# A nanobody against an HD subdomain phosphohydrolase

The target is a metal-dependent phosphohydrolase, an HD subdomain protein from Streptosporangiaceae.

Target sequence: MARAGSSDCSTIETSQDVPGRTLEVPQGPAFIVNRMGQAEWARELARTILEEPLPRRWAHSQGVAAKAESLVPILGEEADLLIAAAWLHDIGYAPDLVDTGFHPLDGARYLRDVVEADGRLCRLVAHHTCAVNEARNRDLFDALTSEFGQERPELVEALTYCDMTTGPDGVPLDVTERLAEIHSRYGPEHLVSRSITASTPYILSAVRTVQAALEQSQTA

Starting nanobody, numbered sequentially along the chain: QVQLQESGGGLVQAGGSLRLSCAASGIISSKNLLAWYRQTPGKQRERIAIIFGPEFALYVDSVKGRFTISRDDAKNTMYLQMNSLIPEDTAVYYCNLRETKRSKYRFFWGRGTQVTVSS

Modelled complex:
Amino acid sequence: MARAGSSDCSTIETSQDVPGRTLEVPQGPAFIVNRMGQAEWARELARTILEEPLPRRWAHSQGVAAKAESLVPILGEEADLLIAAAWLHDIGYAPDLVDTGFHPLDGARYLRDVVEADGRLCRLVAHHTCAVNEARNRDLFDALTSEFGQERPELVEALTYCDMTTGPDGVPLDVTERLAEIHSRYGPEHLVSRSITASTPYILSAVRTVQAALEQSQTA
Amino acid sequence: QVQLQESGGGLVQAGGSLRLSCAASGIISSKNLLAWYRQTPGKQRERIAIIFGPEFALYVDSVKGRFTISRDDAKNTMYLQMNSLIPEDTAVYYCNLRETKRSKYRFFWGRGTQVTVSS
């Protein structure tokens, strides 16, 4: 059975991250978060990268992280990873990190190659909000998918929910208002708008799935 | 180009402490990531600690709770406080500075300092 073309962001079958950087970085064991989970250091890293050069992106990241915190009841131990990804998902916009101009890839590469962060976190940032559809429109699909696998569907859906129910200034928005805001900001012919159009079936499905899970957790 | 110079290595008894210093020839800014690595003969260089900004540090499990990385940007220096040393900590220790400019990532290395922990 063929998969829906506009929802391809859930169909990537790469099992592991693939190193493909030109930087010479010695291999070693993954860093262990100190006495705290990933969310706390991720917040401070995001602040260091975004607060001064991109205060609006910093505000947005705070809102997405706050939304991710509301998902603790349905994610349990996985919530820490989601919250870390929420803080860091847009770091690729920072001027010092821009390489391809495609922030999911640029941010994930920084986390992998410079921070040497956990691979699961890198994968969540790389693929946030159906990034593969925008990657196609930028001729970066092969780079993205060969370097970063998809994380667990539940976490990818959760991050999509958090991002797409949070406005550009960090204020909660309904997903339909958020979609309208993106299209208004970029215009219908911009590659971002075209990418969001292709991603909308997945985005709406992810939001519905997370909302249903939250409702069930409240009645249980 | 940034040049890095380690100091503070030497011979120490098990259970003892050492403090390594790493002086940089250029200005260290809050945007630089600073790290310590170590290498034992016949093994690949191991990353053991990294610090972001003024106080957020990550450690590998084998040194967590015993080693502390810190930085003093006013002095262009980073440190590694090593406590409760064990013979397995014997290695050459390297400081590392990670610079990001316009998505270009550069790693600068010190020459290394020997730490030997005797039983």

Every structure and every effect on binding here is computed, not measured.

Round 1. We begin with Ser30His + Phe56Tyr + Tyr105His, and the design comes out ahead in the prediction. In the binder's CDR2, Phe56 lies against the target's Glu44, while Tyr56 reaches Glu40 as well, plausibly because a hydroxyl-tipped ring suits this acidic helix. In CDR1, His30 gains a faint touch on the target's Thr48 and Glu52, and in CDR3, His105 keeps the contact with target Val114. We cannot divide the credit, and all three substitutions pass into the parent, our best design so far.

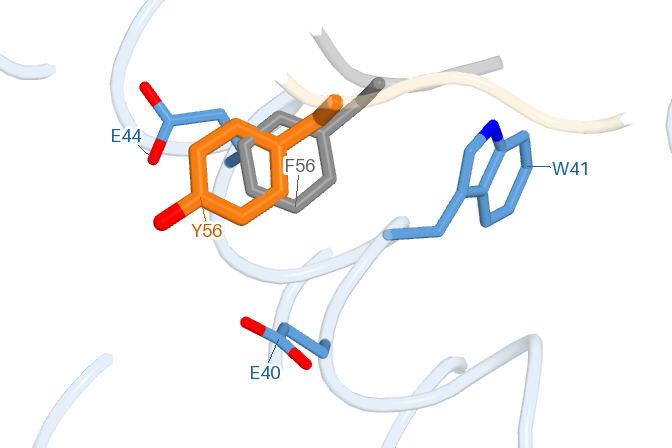
Phe56Tyr beside target Glu40, Trp41 and Glu44, with the old side chain gray, the new one orange and target residues blue. The close-ups each come from a single predicted structure, whose polar contacts are dashed; the description keeps to bonds found in a majority of the models.

Round 2. With Leu58Tyr + Lys101Arg + Ser103Leu, the modelled interaction gets weaker. The parent's Ser103, in CDR3, hydrogen bonds to the backbone of target Asp96 and Val98, whereas leucine only grazes target Asp99. The nanobody moves, and its Arg102 loses a hydrogen bond to Asp96. The other two positions keep their contacts, so I suspect that leucine is too bulky here.

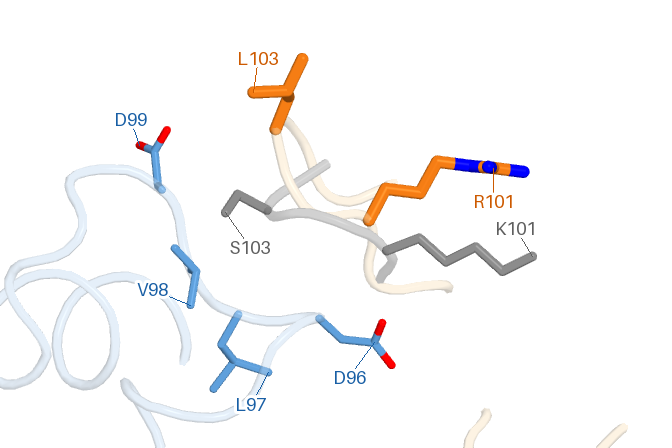
Ser103Leu and Lys101Arg near target Asp96, Leu97, Val98 and Asp99.

Round 3. Ile50Leu + Arg98Lys + Thr100Asn leaves predicted binding about the same, and we keep the parent. Lys98 lacks the arginine's salt bridge to target Glu116 and its hydrogen bond to the backbone of target Val114. Asn100 retains target Tyr110 but leaves Asp96, and Leu50, like isoleucine, just brushes target Val115. The binder also repositions, losing the backbone bonds from its residues 102 and 103. The contacts do not explain why these losses cost so little.

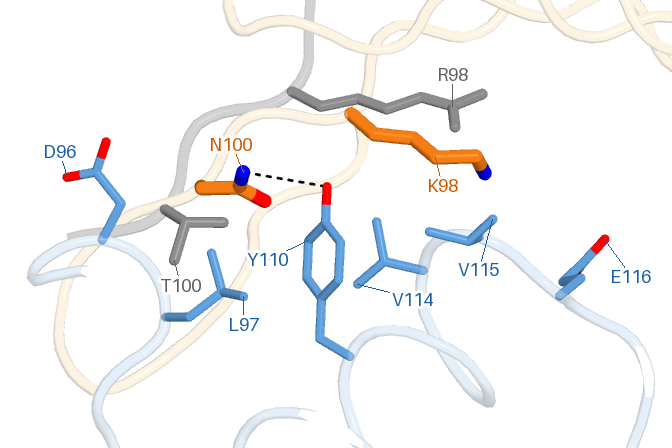
Thr100Asn and Arg98Lys with target Asp96, Tyr110, Val114 and Glu116.

Round 4. Phe52Leu + Leu58Phe + Ser103Gly finishes level with the parent in the prediction and is not adopted. In CDR2, Leu52 trades the target's Trp41 and Val115 for Glu44 and Leu45, and Phe58 loses Trp41 too. Meanwhile Gly103 pairs backbone to backbone with target Asp96 and Val98, binder Arg102 does likewise with Asp96, and binder Thr100 moves onto target Leu97. A gain in CDR3 may be offsetting a loss in CDR2.

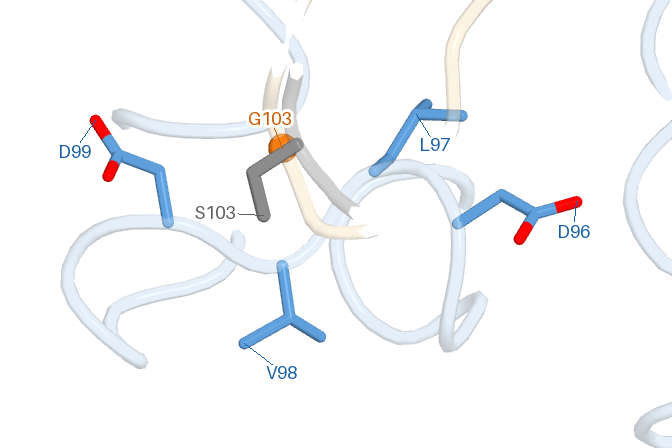
Ser103Gly alongside target Asp96, Leu97, Val98 and Asp99.

Round 5. Lys31His + Tyr56Phe + Arg102Lys is predicted to destabilize the complex. His31 stays against target Thr48 and hydrogen bonds to its backbone, but gives up the lysine's salt bridge to target Glu52. Phe56 and Lys102 preserve their predecessors' contacts. The lost charge pair is one possible cause, though nothing isolates it.

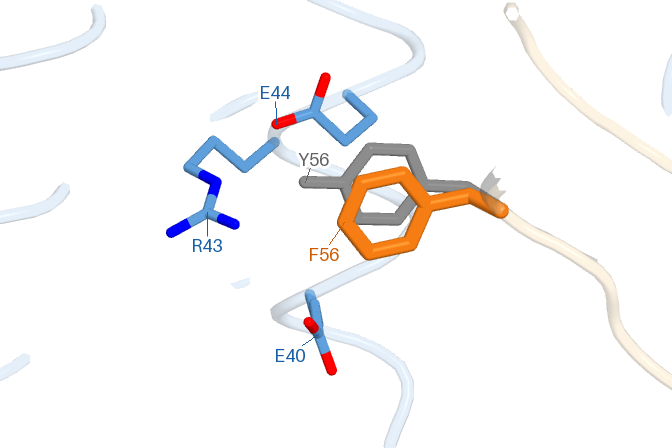
Tyr56Phe next to target Glu40, Arg43 and Glu44.

Round 6. Phe52Leu + Arg98Trp is predicted to bind far worse. The nanobody can no longer be placed reliably, so we have no new contacts to read. Leu52 was tolerated in round 4, in different company, which points toward Trp98. Its large, rigid ring may not fit where a flexible arginine lay against target Val114.

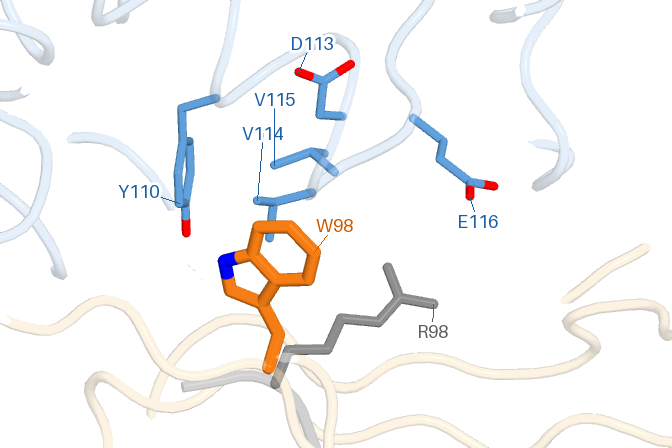
Arg98Trp with target Tyr110, Asp113, Val114, Val115 and Glu116.

Round 7. Arg98Ala + Ser103Gly is predicted to stabilize the complex and becomes the parent. Ala98 hardly reaches target Val114, and the salt bridge to target Glu116 is gone, so that pair appears dispensable. Gly103 brings back the arrangement of round 4: binder residues 102 and 103 pair with the target's backbone at Asp96 and Val98, and binder Thr100 rests on target Leu97. Binder Tyr56 also gains a hydrogen bond to target Glu40. My reading is that glycine lets the two backbones fit together more closely, although alanine may contribute too.

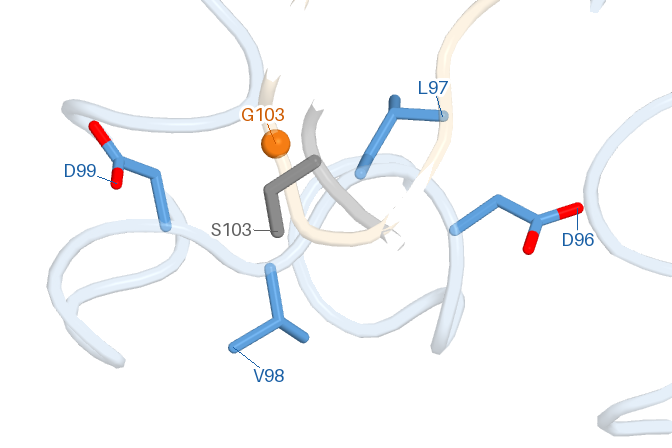
Ser103Gly beside the target's loop and helix residues Asp96 to Asp99.

Round 8. Phe52Met + Leu58Phe comes out behind in the prediction. Both new side chains still touch target Trp41, and Met52 adds target Leu45. Between them, however, binder Tyr56 loses both Trp41 and its hydrogen bond to Glu40. This hydrophobic cluster seems to depend on shape, since equally greasy replacements unsettle a neighbor.

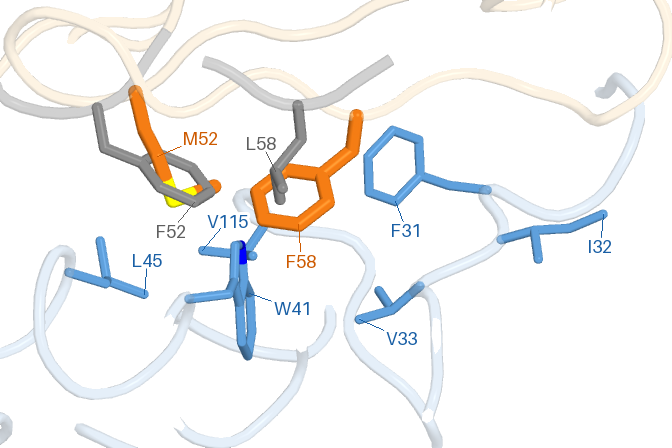
Phe52Met and Leu58Phe around target Val33, Trp41, Leu45 and Val115.

Round 9. The modelled interaction weakens with Leu33Val + Lys101His + Arg102Leu. In CDR1, Leu33 spans the target's Val114 and Val115, but the shorter valine reaches only Val114. His101 remains peripheral, and Leu102 keeps the backbone bond to target Asp96. Binder His105 gains contact with target Asp113, evidently without making up the difference.

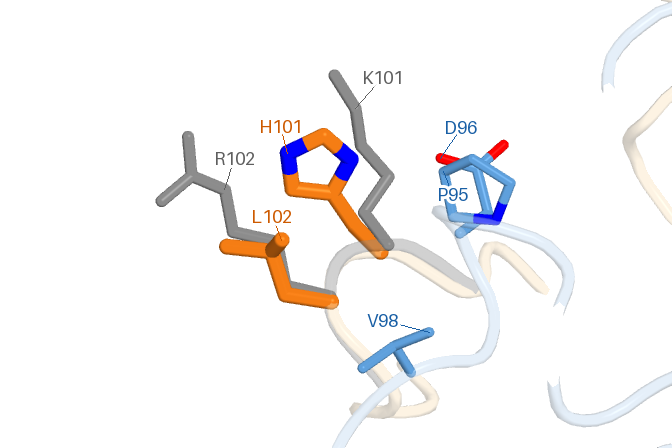
Arg102Leu and Lys101His near target Pro95, Asp96 and Val98.

Round 10. Tyr56Phe + Glu99Arg + Lys101Ile makes no appreciable difference to predicted binding, so the parent stays. Phe56 loses the hydrogen bond to target Glu40 but still lies across Glu40, Trp41 and Glu44. Binder position 99 makes no lasting contact with either charge, and 101 only skims target Asp96. The ring at 56 may therefore matter more than its hydroxyl.

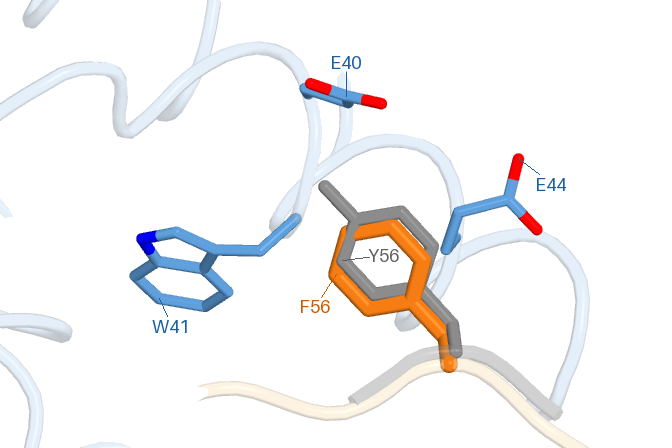
Tyr56Phe against target Glu40, Trp41 and Glu44.

Round 11. His30Arg + Gly103Ile + Phe107His falls far behind in the prediction. Arg30 loses the histidine's light contacts, while His107, in CDR3, keeps target Val114 and adds a hydrogen bond to the backbone of target Asp113. Ile103 forfeits the backbone pairing, binder Thr100 leaves target Leu97, and binder Lys104 loses a salt bridge to target Asp99. As in round 2, bulk at 103 is the likely trouble.

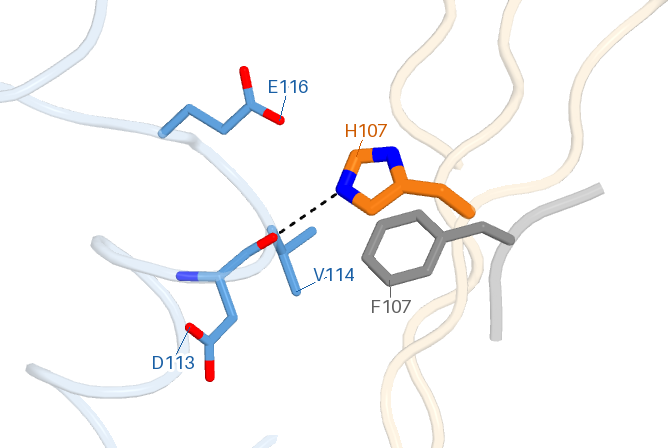
Phe107His beside target Asp113, Val114 and Glu116.

Round 12. Tyr56Glu + Phe107His is predicted to destabilize the complex severely. Glu56 puts a negative charge close to target Glu40, presumably replacing a hydrogen bond with repulsion. Binder Leu58 comes away from target Trp41, and His107 fails to hold the phenylalanine's contact with target Val114. Either substitution could contribute.

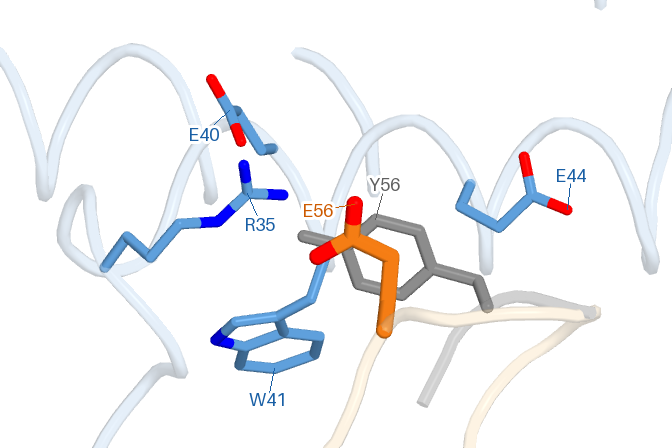
Tyr56Glu among target Arg35, Glu40, Trp41 and Glu44.

Round 13. Leu33Val + Lys101Gln is predicted to bind worse. Gln101 grazes target Asp96 just as lysine does, while Val33 again falls short of target Val115. Since position 101 changed without apparent cost in round 10, the simplest inference is that position 33 needs leucine's reach.

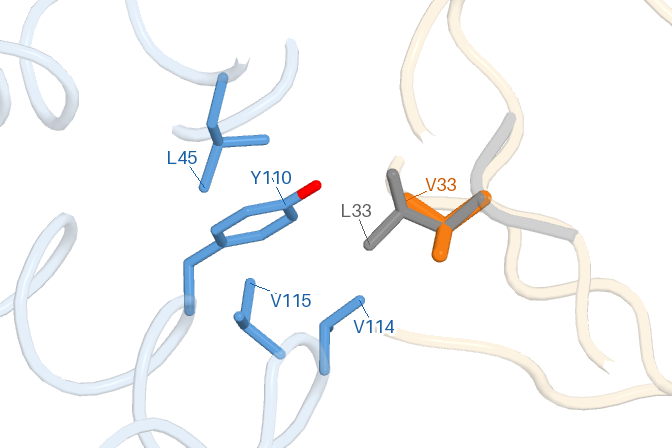
Leu33Val with target Leu45, Tyr110, Val114 and Val115.

Round 14. For Leu58Tyr + Thr100Tyr + Gly103Asp, the modelled interaction gets much weaker, and no dependable binding arrangement emerges. Tyrosine may crowd the spot where the parent's Thr100 meets target Leu97 and Tyr110, and Asp103 would bring a negative charge toward target Asp96 and Asp99. Without a trustworthy structure, both ideas remain conjecture.

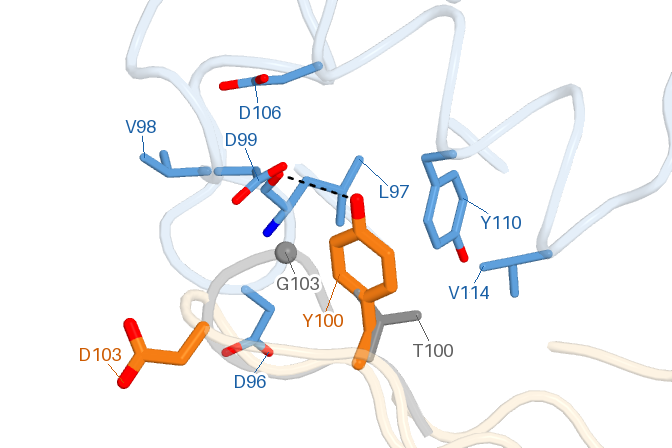
Thr100Tyr and Gly103Asp with target Asp96, Leu97, Asp99 and Tyr110.

Round 15. Leu33Val + Arg102Glu + Gly103Lys also comes out far behind, with the predicted placement too uncertain to interpret. The substitutions alter both residues that pair with the target's backbone, and Glu102 could be repelled by target Asp96. Lysine at 103 might look like a partner for the nearby acids, but it does not rescue this combination.

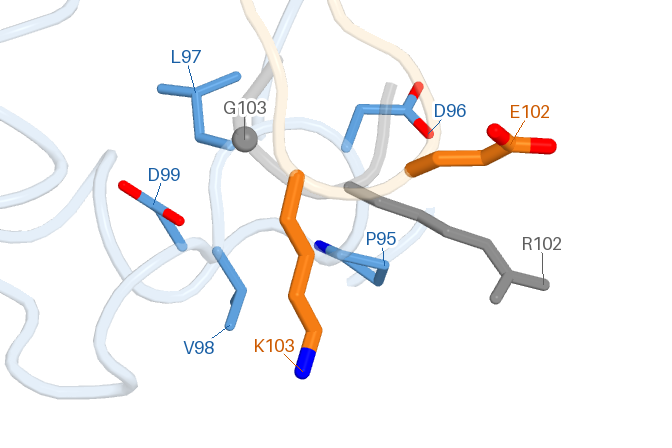
Gly103Lys and Arg102Glu near target Pro95 to Asp99.

Round 16. Predicted binding is much worse for Leu58Pro + Arg102Ser + Gly103Phe. Pro58 abandons target Trp41, and binder Tyr56 loses its bond to Glu40. Phe103 leans on target Val98 and Asp99, but neither it nor Ser102 keeps the backbone pairing. Binder Thr100 and Lys104 also lose target Tyr110 and Asp99, respectively. Both CDR2 and CDR3 are disturbed, so the blame may be shared.

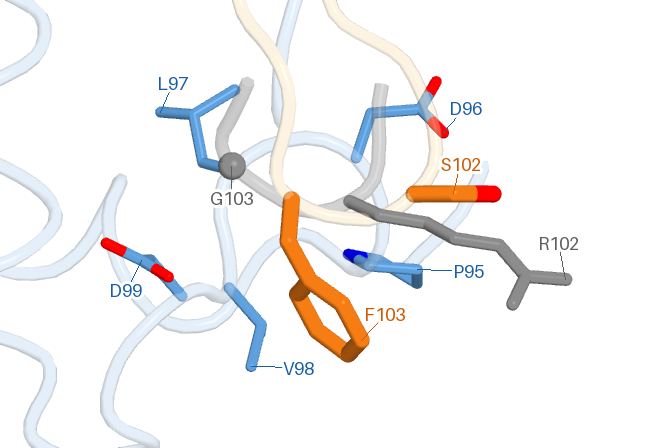
Gly103Phe and Arg102Ser along target Pro95 to Asp99.

Round 17. Leu58Ile + Gly103Asp + Phe107Ile sharply weakens the modelled interaction. Ile58 still meets target Trp41, but Asp103 and Ile107 both lose touch with the target. The hydrogen bond from binder Tyr56 and the salt bridge from binder Lys104 go too. Every design that replaces Gly103 has fared badly, whatever the new charge, which suggests a need for space or backbone flexibility.

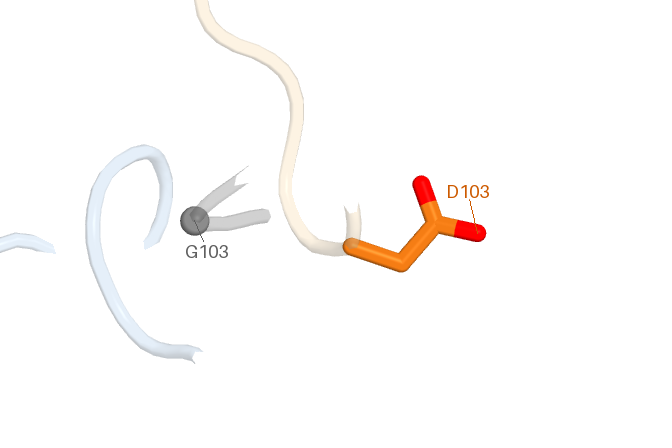
Gly103Asp, with the old binder laid onto the new pose and no target residue close enough to be drawn.

Round 18. Lys31Thr + Ala57Gly + Arg102Ser is predicted to bind better, and we carry it forward. Thr31 rests on target Thr48, replacing the salt bridge that Lys31 makes with target Asp96 in this parent. Position 57 has no stable contact before or after. With Gly103 beside it, Ser102 keeps the backbone bond to Asp96 that it lacked in round 16. Binder Lys104 loses its salt bridge to target Asp99, so the gain comes despite lost charge pairs, and the contacts do not single out a cause.

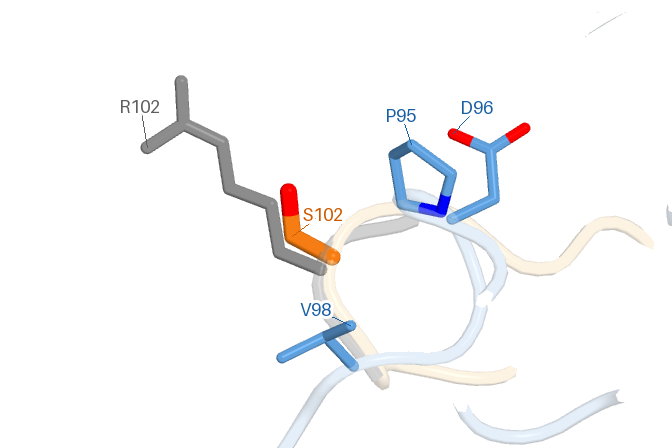
Arg102Ser beside target Pro95, Asp96 and Val98.

The round 18 design is the best overall. It combines the substitutions of rounds 1, 7 and 18, has a confidently modelled interface, and is predicted to bind far better than the start.

Final nanobody: QVQLQESGGGLVQAGGSLRLSCAASGIISHTNLLAWYRQTPGKQRERIAIIFGPEYGLYVDSVKGRFTISRDDAKNTMYLQMNSLIPEDTAVYYCNLAETKSGKHRFFWGRGTQVTVSS

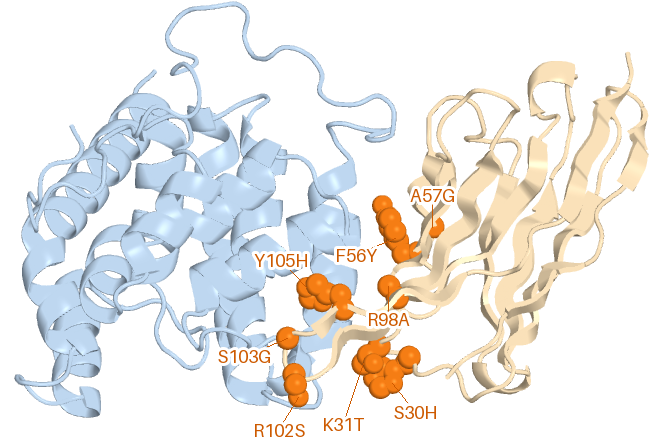
The final complex, with the target pale blue, the binder pale orange and side chains that differ from the start as orange spheres.

So what does this target want? The predictions favor close hydrophobic packing around its Trp41, Leu45, Val114 and Val115, supplied by the binder's Leu33, Phe52, Leu58 and Phe107. They favor an aromatic ring at binder position 56, over target Glu40 and Glu44. Along the target's Asp96 to Val98, they favor backbone pairing, with glycine at binder position 103, while serine suffices at 102. Binder Thr100 covers target Leu97 and Tyr110, His105 meets Tyr110 and Val114, and Thr31 meets Thr48. From the framework, Arg47 hydrogen bonds to the backbone of target Val115.

The predictions argue against bulk or charge at binder position 103, tryptophan at 98, an acid at 56 and a shortened side chain at 33. Although substitutions were always tested in groups, the pattern suggests that fit and backbone hydrogen bonds count for more on this acidic surface than salt bridges do.